# Fitting a helical minibinder to a Hyphomicrobiales lysozyme

A surface that mixes charged side chains, hydrophobic patches and glycine-rich loops poses an awkward chemical problem: a binder must cover the greasy parts while replacing the water it strips from the polar ones. Here that surface belongs to a lysozyme from Hyphomicrobiales, and the binder has 88 residues. All structures and binding effects below come from calculation, with none measured experimentally.

Target sequence: MASKRAKAALASGLGLVALTATYLTAPWEGMENQAYYDKLGKVWTVCLGETKGVQKGDYYTDKQCREKLITRLENDFRQPLRKCIRTFDQAPIGVQASMLDLSYNIGTGAACKSTAARRMSDRQWRAACNAMTAFNRAGGKVVEGLKKRRELGDAQRIGELELCLAGL

Starting binder: ERLSPRQARRLRRLLRRAAKYYAKKRTSFAYQFARAAAAIDDAAKGRSFDDLTPESLTPDALRRYADRQFRGSGLIRRIFDRLLREAQ

Here is the predicted structure of the unmutated complex.
């Protein structure tokens, strides 16, 4: 029932954004330390999709990529979530981390309009955790990787629901 | 100023191709482009979805849609804007 690895993550002493980056976002998104050219964006890209100031040949360490992710999660995801979910900061930290990672994956627009966001606004934390699992489809079909990220993860990576429920 | 039915179908197709391109490398991008394609399709058919309405199928309204939906991902917004220009 209660995940041992998720409880350990919550006990790590990390603040929300560092917790989310370390245990959810970076593991599931992957990181590209060597700059690469994104053909659709027509721009040099590194880490988890960073493009500002990135040039051909640039290399970023894991620590550098993690720091960029933390800054982006705070400014571009947590701040908007706090505006659309009035009670966001009142949620247990695992619930906050799960919603933050979800918003990174599906976008803040979809996250803010979600049933999960409404449940969080009503302070229904467990219901919010369960509602986040709805976002497991692409092209009308369940995608196993999305389902794992939303729910209980895999052998190496903690899932969003797993972390969300661990502190309730 | 509103996209023609042909332009809207082209934008939808370009968004679906972008979703397919990212499906196995950046699932967040794949998900968000697929959802945007669905929103465009609904709006073109007279339905509202994700705050995109039939009246908001103009380039300016679509850019505002992208700013709201893709906040925090400059790359996704950059790609969306390119696809919107390409569809016109």
């Amino acid at each position: 029932m209660a995940s041992k690895r998720a409880k350990a993550a919550l006990a790590s002493g990390l603040g929300l954004v560092a917790l989310t980056a370390t245990y959810l976002t970076a593991p599931w998104e992957g990181m590209e330390n060597q700059a690469y050219y994104d053909k659709l964006g027509k721009v040099w890209t590194v880490c988890l999709g960073e493009t500002k100031g990135v040039q051909k040949g640039d290399y970023y360490t894991d620590k550098q990529c993690r720091e960029k992710l933390i800054t982006r999660l705070e400014n571009d995801f947590r701040q908007p979530l706090r505006k659309c979910i009035r009670t966001f900061d009142q949620a247990p930290i695992g619930v906050q981390a799960s919603m933050l990672d979800l918003s990174y994956n599906i976008g803040t627009g979809a996250a803010c309009k979600s049933t999960a966001a409404r449940r969080m606004s009503d302070r229904q934390w467990r219901a919010a955790c369960n509602a986040m699992t709805a976002f497991n489809r692409a092209g009308g079909k369940v995608v196993e990787g999305l389902k794992k990220r939303r729910e209980l993860g895999d052998a190496q990576r903690i899932g969003e629901l797993e972390l969300c429920l661990a502190g309730l | 100023e509103r996209l023609s039915p042909r332009q809207a179908r082209r934008l939808r197709r370009l968004l679906r191709r972008a979703a397919k391109y990212y499906a196995k490398k950046r699932t967040s991008f794949a998900y968000q482009f697929a959802r945007a394609a669905a929103a465009i399709d609904d709006a073109a058919k007279g339905r509202s979805f994700d705050d995109l309405t039939p009246e908001s199928l103009t380039p300016d309204a679509l850019r505002r849609y992208a700013d709201r939906q893709f906040r925090g991902s400059g790359l996704i917004r950059r790609i969306f804007d390119r696809l919107l220009r390409e569809a016109q």

Each variant is built on, and compared with, the current lead, initially the starting binder. Substitutions always refer to the binder.

## 1. Ala38Asp

Ala38, in helix 2, has no steady contact with the target. Aspartate is predicted to be tolerated, and the lead stays. The new side chain only grazes the target's Gly139 and Gly140. Elsewhere, binder Thr27 gains a hydrogen bond to target Arg149, but binder Arg68 approaches the like charge of target Lys113, so the effects may cancel.

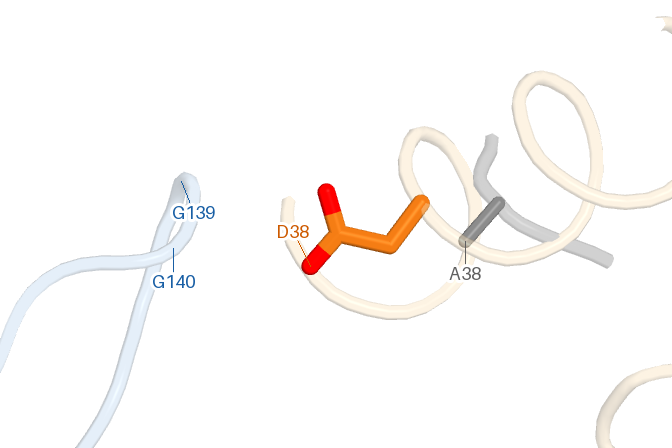
Ala38Asp beside target Gly139 and Gly140, with the old side chain gray, the new one orange and target residues blue. Here and below, any dashes link polar atoms that lie close in one sampled model; the text follows the consensus of the predictions, so the two can differ.

## 2. Lys25Arg

Lys25, in helix 1, also lacks a steady partner. With arginine, the modelled interface is essentially unchanged. The side chain keeps its charge and merely brushes the target's Glu29, probably too lightly to matter.

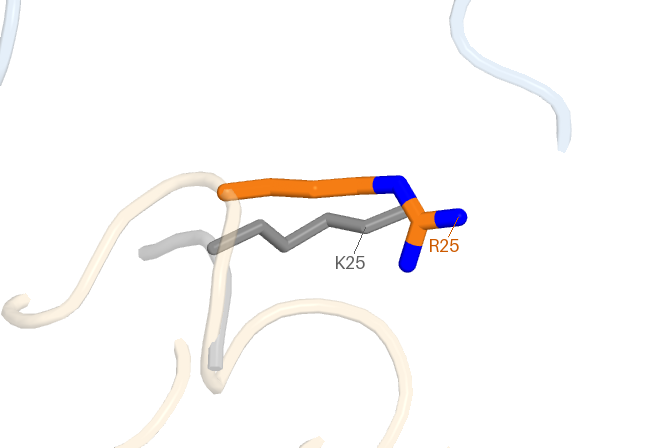
Lys25Arg, with no target residue near enough to be drawn.

## 3. Gln69Glu

Gln69, in helix 3, skims the target from Gly107 to Ala110. The variant is level with the lead by the score. Glutamate comes near the target's Lys113 without forming a salt bridge, and binder Ser28 loses a hydrogen bond to target Asn105. Bringing opposite charges close does not guarantee that they pair.

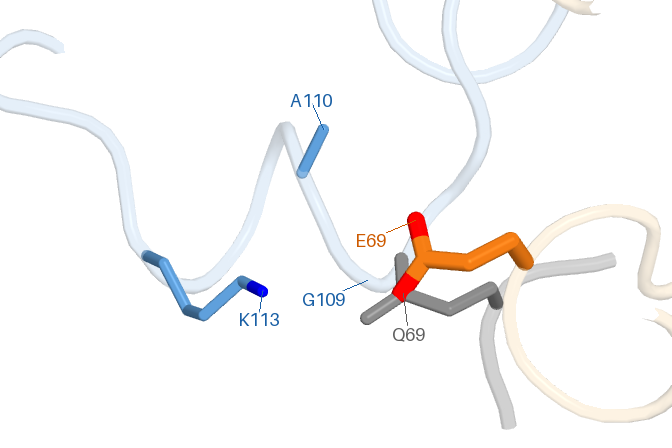
Gln69Glu with target Gly109, Ala110 and Lys113.

## 4. Arg78Phe

Arg78, in helix 4, hydrogen-bonds to the backbone of the target's Gly41 and rests against its Val43. Phenylalanine is predicted to be tolerated but is not kept. The ring lies against both residues, perhaps making up in nonpolar contact for the lost bond.

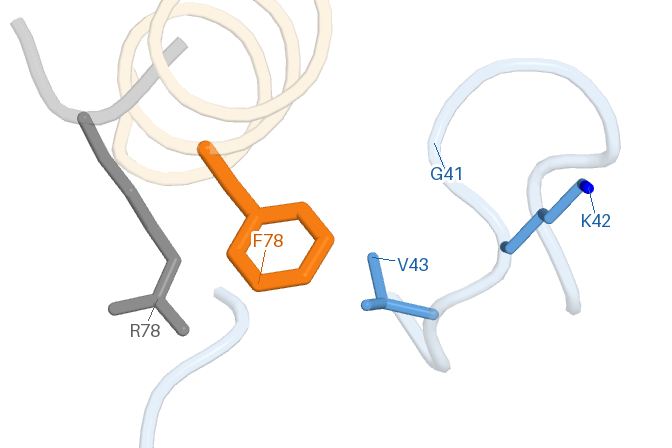
Arg78Phe with target Gly41, Lys42 and Val43.

## 5. Tyr31Thr

Tyr31, in helix 2, presses against the target's Ile106, Phe135 and Arg137. With threonine, the modelled interface improves, and this variant becomes the current lead.

Thr31 keeps only the Ile106 contact. However, binder Ser28 now touches target Tyr104 and hydrogen-bonds to its backbone, while binder Tyr21 bonds to the backbone of target Lys39. Removing the bulky ring may let the helix settle more comfortably.

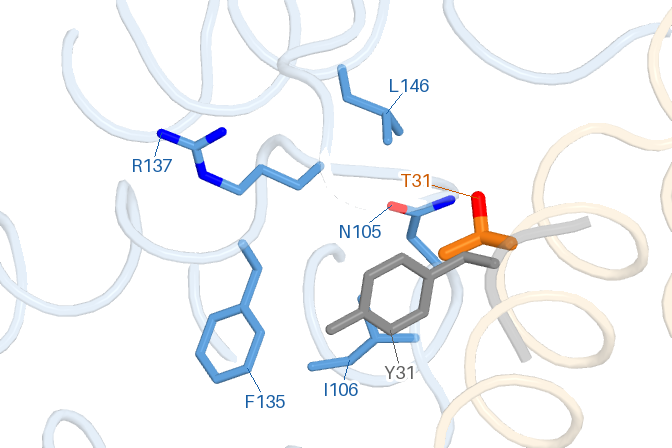
Tyr31Thr with target Ile106, Phe135, Arg137 and their neighbors.

## 6. Lys25Arg and Asp51Gly

In the current lead, Lys25 leans on the target's Tyr36, and the loop residue Asp51 forms a salt bridge with the target's Lys113. Together, the substitutions leave predicted binding about the same, and neither is kept. Arg25 adds contact with target Glu32, while Gly51 gives up the bridge. A gain may offset a loss, or both may be minor.

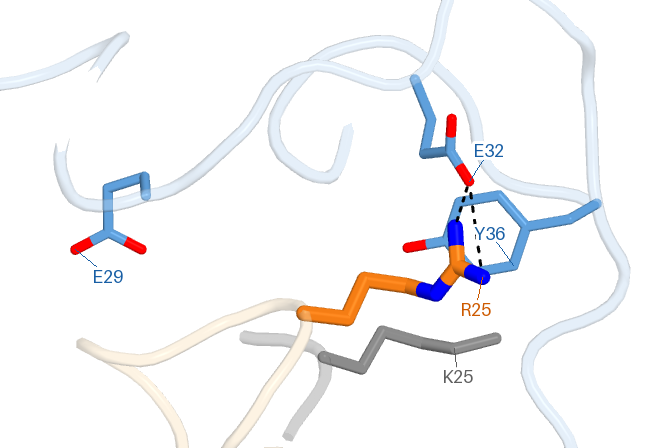
Lys25Arg with target Glu29, Glu32 and Tyr36.

## 7. Thr27Tyr and Ile79Ala

Thr27, at the start of helix 2, lightly touches the target's Trp28, Glu29, Asn105 and Arg149. Ile79, in helix 4, covers target Leu40 and Gly41. The combination is predicted to impair binding and is discarded.

Tyr27 reaches toward target Gly145 and Leu146, Ala79 retains only Leu40, and binder Gln32 loses its hydrogen bond to the backbone of target Asn105. The ring may displace helix 2, or alanine may leave a gap; this variant cannot separate the two.

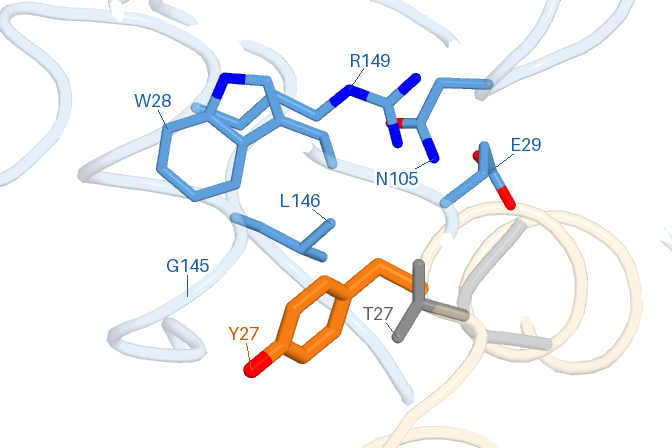
Thr27Tyr with target residues including Glu29, Asn105, Gly145 and Leu146.

## 8. Thr31Ile

Thr31 sits against the target's Ile106. Isoleucine is predicted to be tolerated, so threonine remains. Ile31 adds contact with target Leu146, but the backbone hydrogen bonds gained in variant 5 disappear. Since both residues fare alike, a β-branched side chain smaller than tyrosine seems to matter more than those particular bonds.

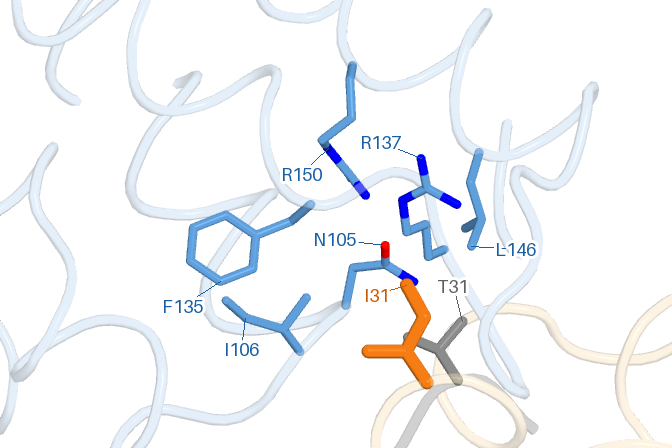
Thr31Ile with target Ile106, Leu146 and surrounding residues.

## 9. Tyr22Arg and Ser73Ala

Tyr22, in helix 1, hydrogen-bonds to the target's Asp38 and lies against that residue and Leu40. Ser73, in a loop, scarcely reaches target Arg72. The modelled interface deteriorates sharply, and the lead stands.

Arg22 forms a salt bridge with target Asp38 but loses the Leu40 contact, and binder Tyr21, Arg26 and Ser28 each lose a hydrogen bond. Ala73 remains peripheral. Losing the aromatic ring is a plausible cause, although an effect of alanine on the loop cannot be excluded.

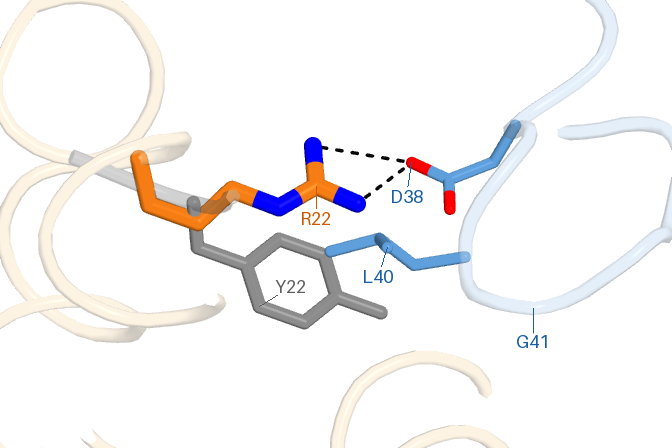
Tyr22Arg with target Asp38, Leu40 and Gly41.

## 10. Lys25Arg and Thr27Pro

Lys25 rests on the target's Tyr36, and Thr27 makes only glancing contacts around target Glu29. This pair is predicted to be advantageous, and both substitutions enter the current lead.

Arg25 keeps Tyr36 and forms a salt bridge with target Glu32, while Pro27 nestles against Glu29. Proline suits the first turn of a helix and may steady it, helping to position the arginine. Lys25Arg brought no clear gain earlier, but proline is never tested alone, so the credit belongs to the pair.

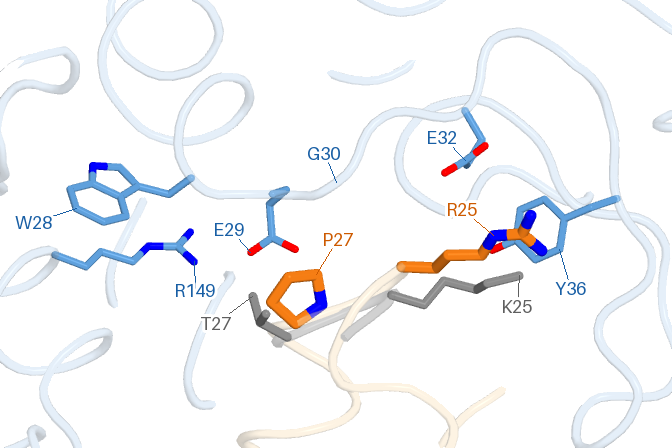
Thr27Pro and Lys25Arg with target residues including Glu29, Glu32 and Tyr36.

## 11. Ala34Met

Ala34, in helix 2, just reaches the target's Ala138. Methionine is predicted to be neutral and is not adopted. It makes fuller contact with Ala138, but so small a partner probably offers little surface to bury.

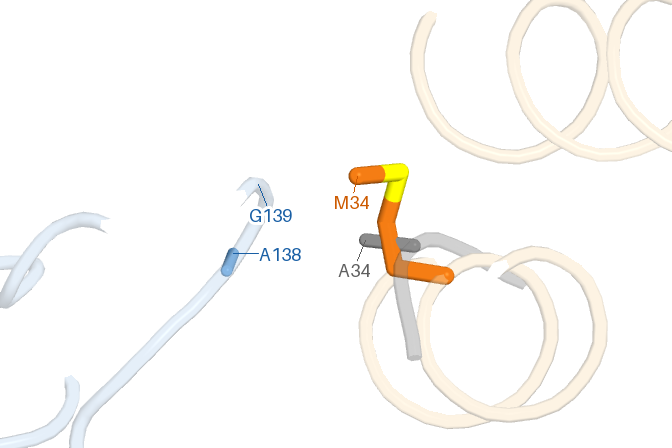
Ala34Met with target Ala138 and Gly139.

## 12. Ala34Leu

The same alanine, with its faint contact to target Ala138, now becomes leucine. The variant ties with the lead by the score, and alanine stays. Leucine also settles against Ala138, suggesting that this position has spare room but little to gain from hydrophobic bulk.

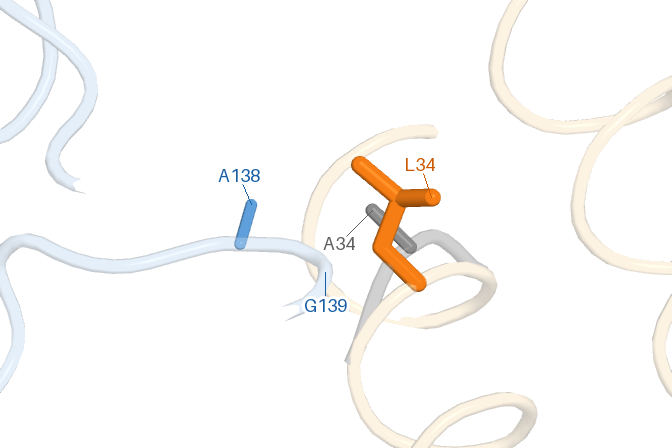
Ala34Leu with target Ala138 and Gly139.

## 13. Arg25Met and Ser28Leu

Arg25 pairs with the target's Glu32 and lies on its Tyr36. Ser28, in helix 2, hydrogen-bonds to target Glu29, Asn105 and the backbone of Tyr104. The double substitution is predicted to be severely damaging and is dropped.

The binder no longer takes a reliable position, so new contacts cannot be assigned. Methionine cannot form the salt bridge, and leucine puts hydrocarbon bulk where a small hydroxyl satisfied polar groups. Either change could contribute.

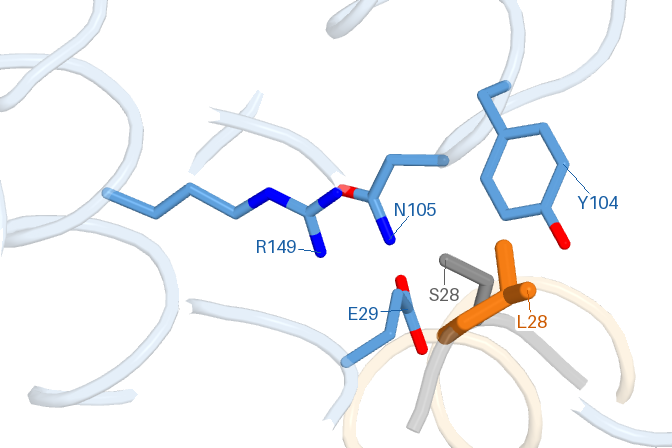
Ser28Leu with target Glu29, Tyr104, Asn105 and Arg149.

## 14. Tyr21Ile

Tyr21, in helix 1, touches the target's Leu40 and hydrogen-bonds to the backbone of its Lys39. With isoleucine, the modelled interface holds steady, and the lead is unchanged. Ile21 preserves the Leu40 contact, while binder Arg78 gains a bond to the backbone of target Gly41. The tyrosine hydroxyl appears dispensable.

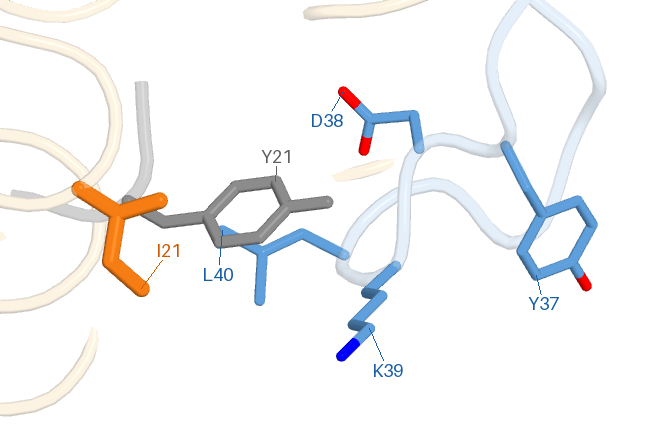
Tyr21Ile with target Tyr37, Asp38, Lys39 and Leu40.

## 15. Ala38Asp

Binder Ala38 still has no steady partner, but the lead now carries Arg25, Pro27 and Thr31. Here aspartate is predicted to improve binding, and it is kept.

The binder's Asp38 touches target Ala138 and hydrogen-bonds to the backbone of Gly139, where an amide NH would suit a carboxylate. In variant 1 it only grazed this loop. The intervening substitutions may have shifted helix 2 into range, so a neutral substitution can be worth revisiting.

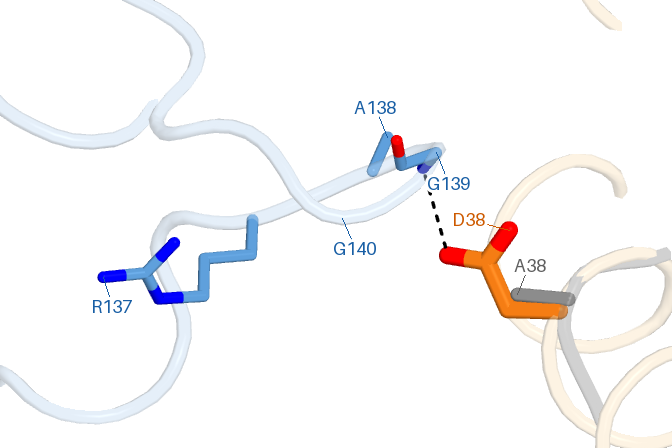
Ala38Asp with target Arg137, Ala138, Gly139 and Gly140.

## The resulting design

The best design combines Lys25Arg, Thr27Pro, Tyr31Thr and Ala38Asp. It is far superior to the start by the score, and its interface is predicted with confidence.

Final binder: ERLSPRQARRLRRLLRRAAKYYAKRRPSFATQFARAADAIDDAAKGRSFDDLTPESLTPDALRRYADRQFRGSGLIRRIFDRLLREAQ

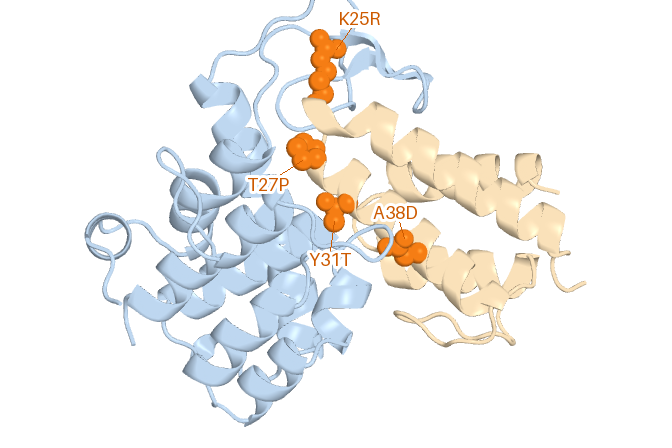
The final complex, with the target pale blue, the binder pale orange and the side chains that differ from the start as orange spheres.

## What this target wants

The predictions favor a compact, largely polar face on helix 2. Binder Ser28 and Gln32 supply hydrogen bonds around target Glu29, Tyr104 and Asn105, while threonine or isoleucine at position 31 meets target Ile106. On one flank, the models prefer Arg25 together with Pro27, beside target Glu32 and Glu29. On the other, with these in place, they prefer aspartate at position 38, facing the backbone of target Gly139.

The target's Leu40 calls for nonpolar cover, provided by binder Tyr22, Ile79 and either tyrosine or isoleucine at position 21. Binder positions 34, 69 and 78 accept the alternatives tried without predicted gain.

The predictions argue against tyrosine at position 31 and against three combinations: Thr27Tyr with Ile79Ala, Tyr22Arg with Ser73Ala, and Arg25Met with Ser28Leu. Although the individual effects within those pairs are unresolved, the cautious course is to keep bulk away from the start of helix 2, preserve its polar contacts and leave target Leu40 covered.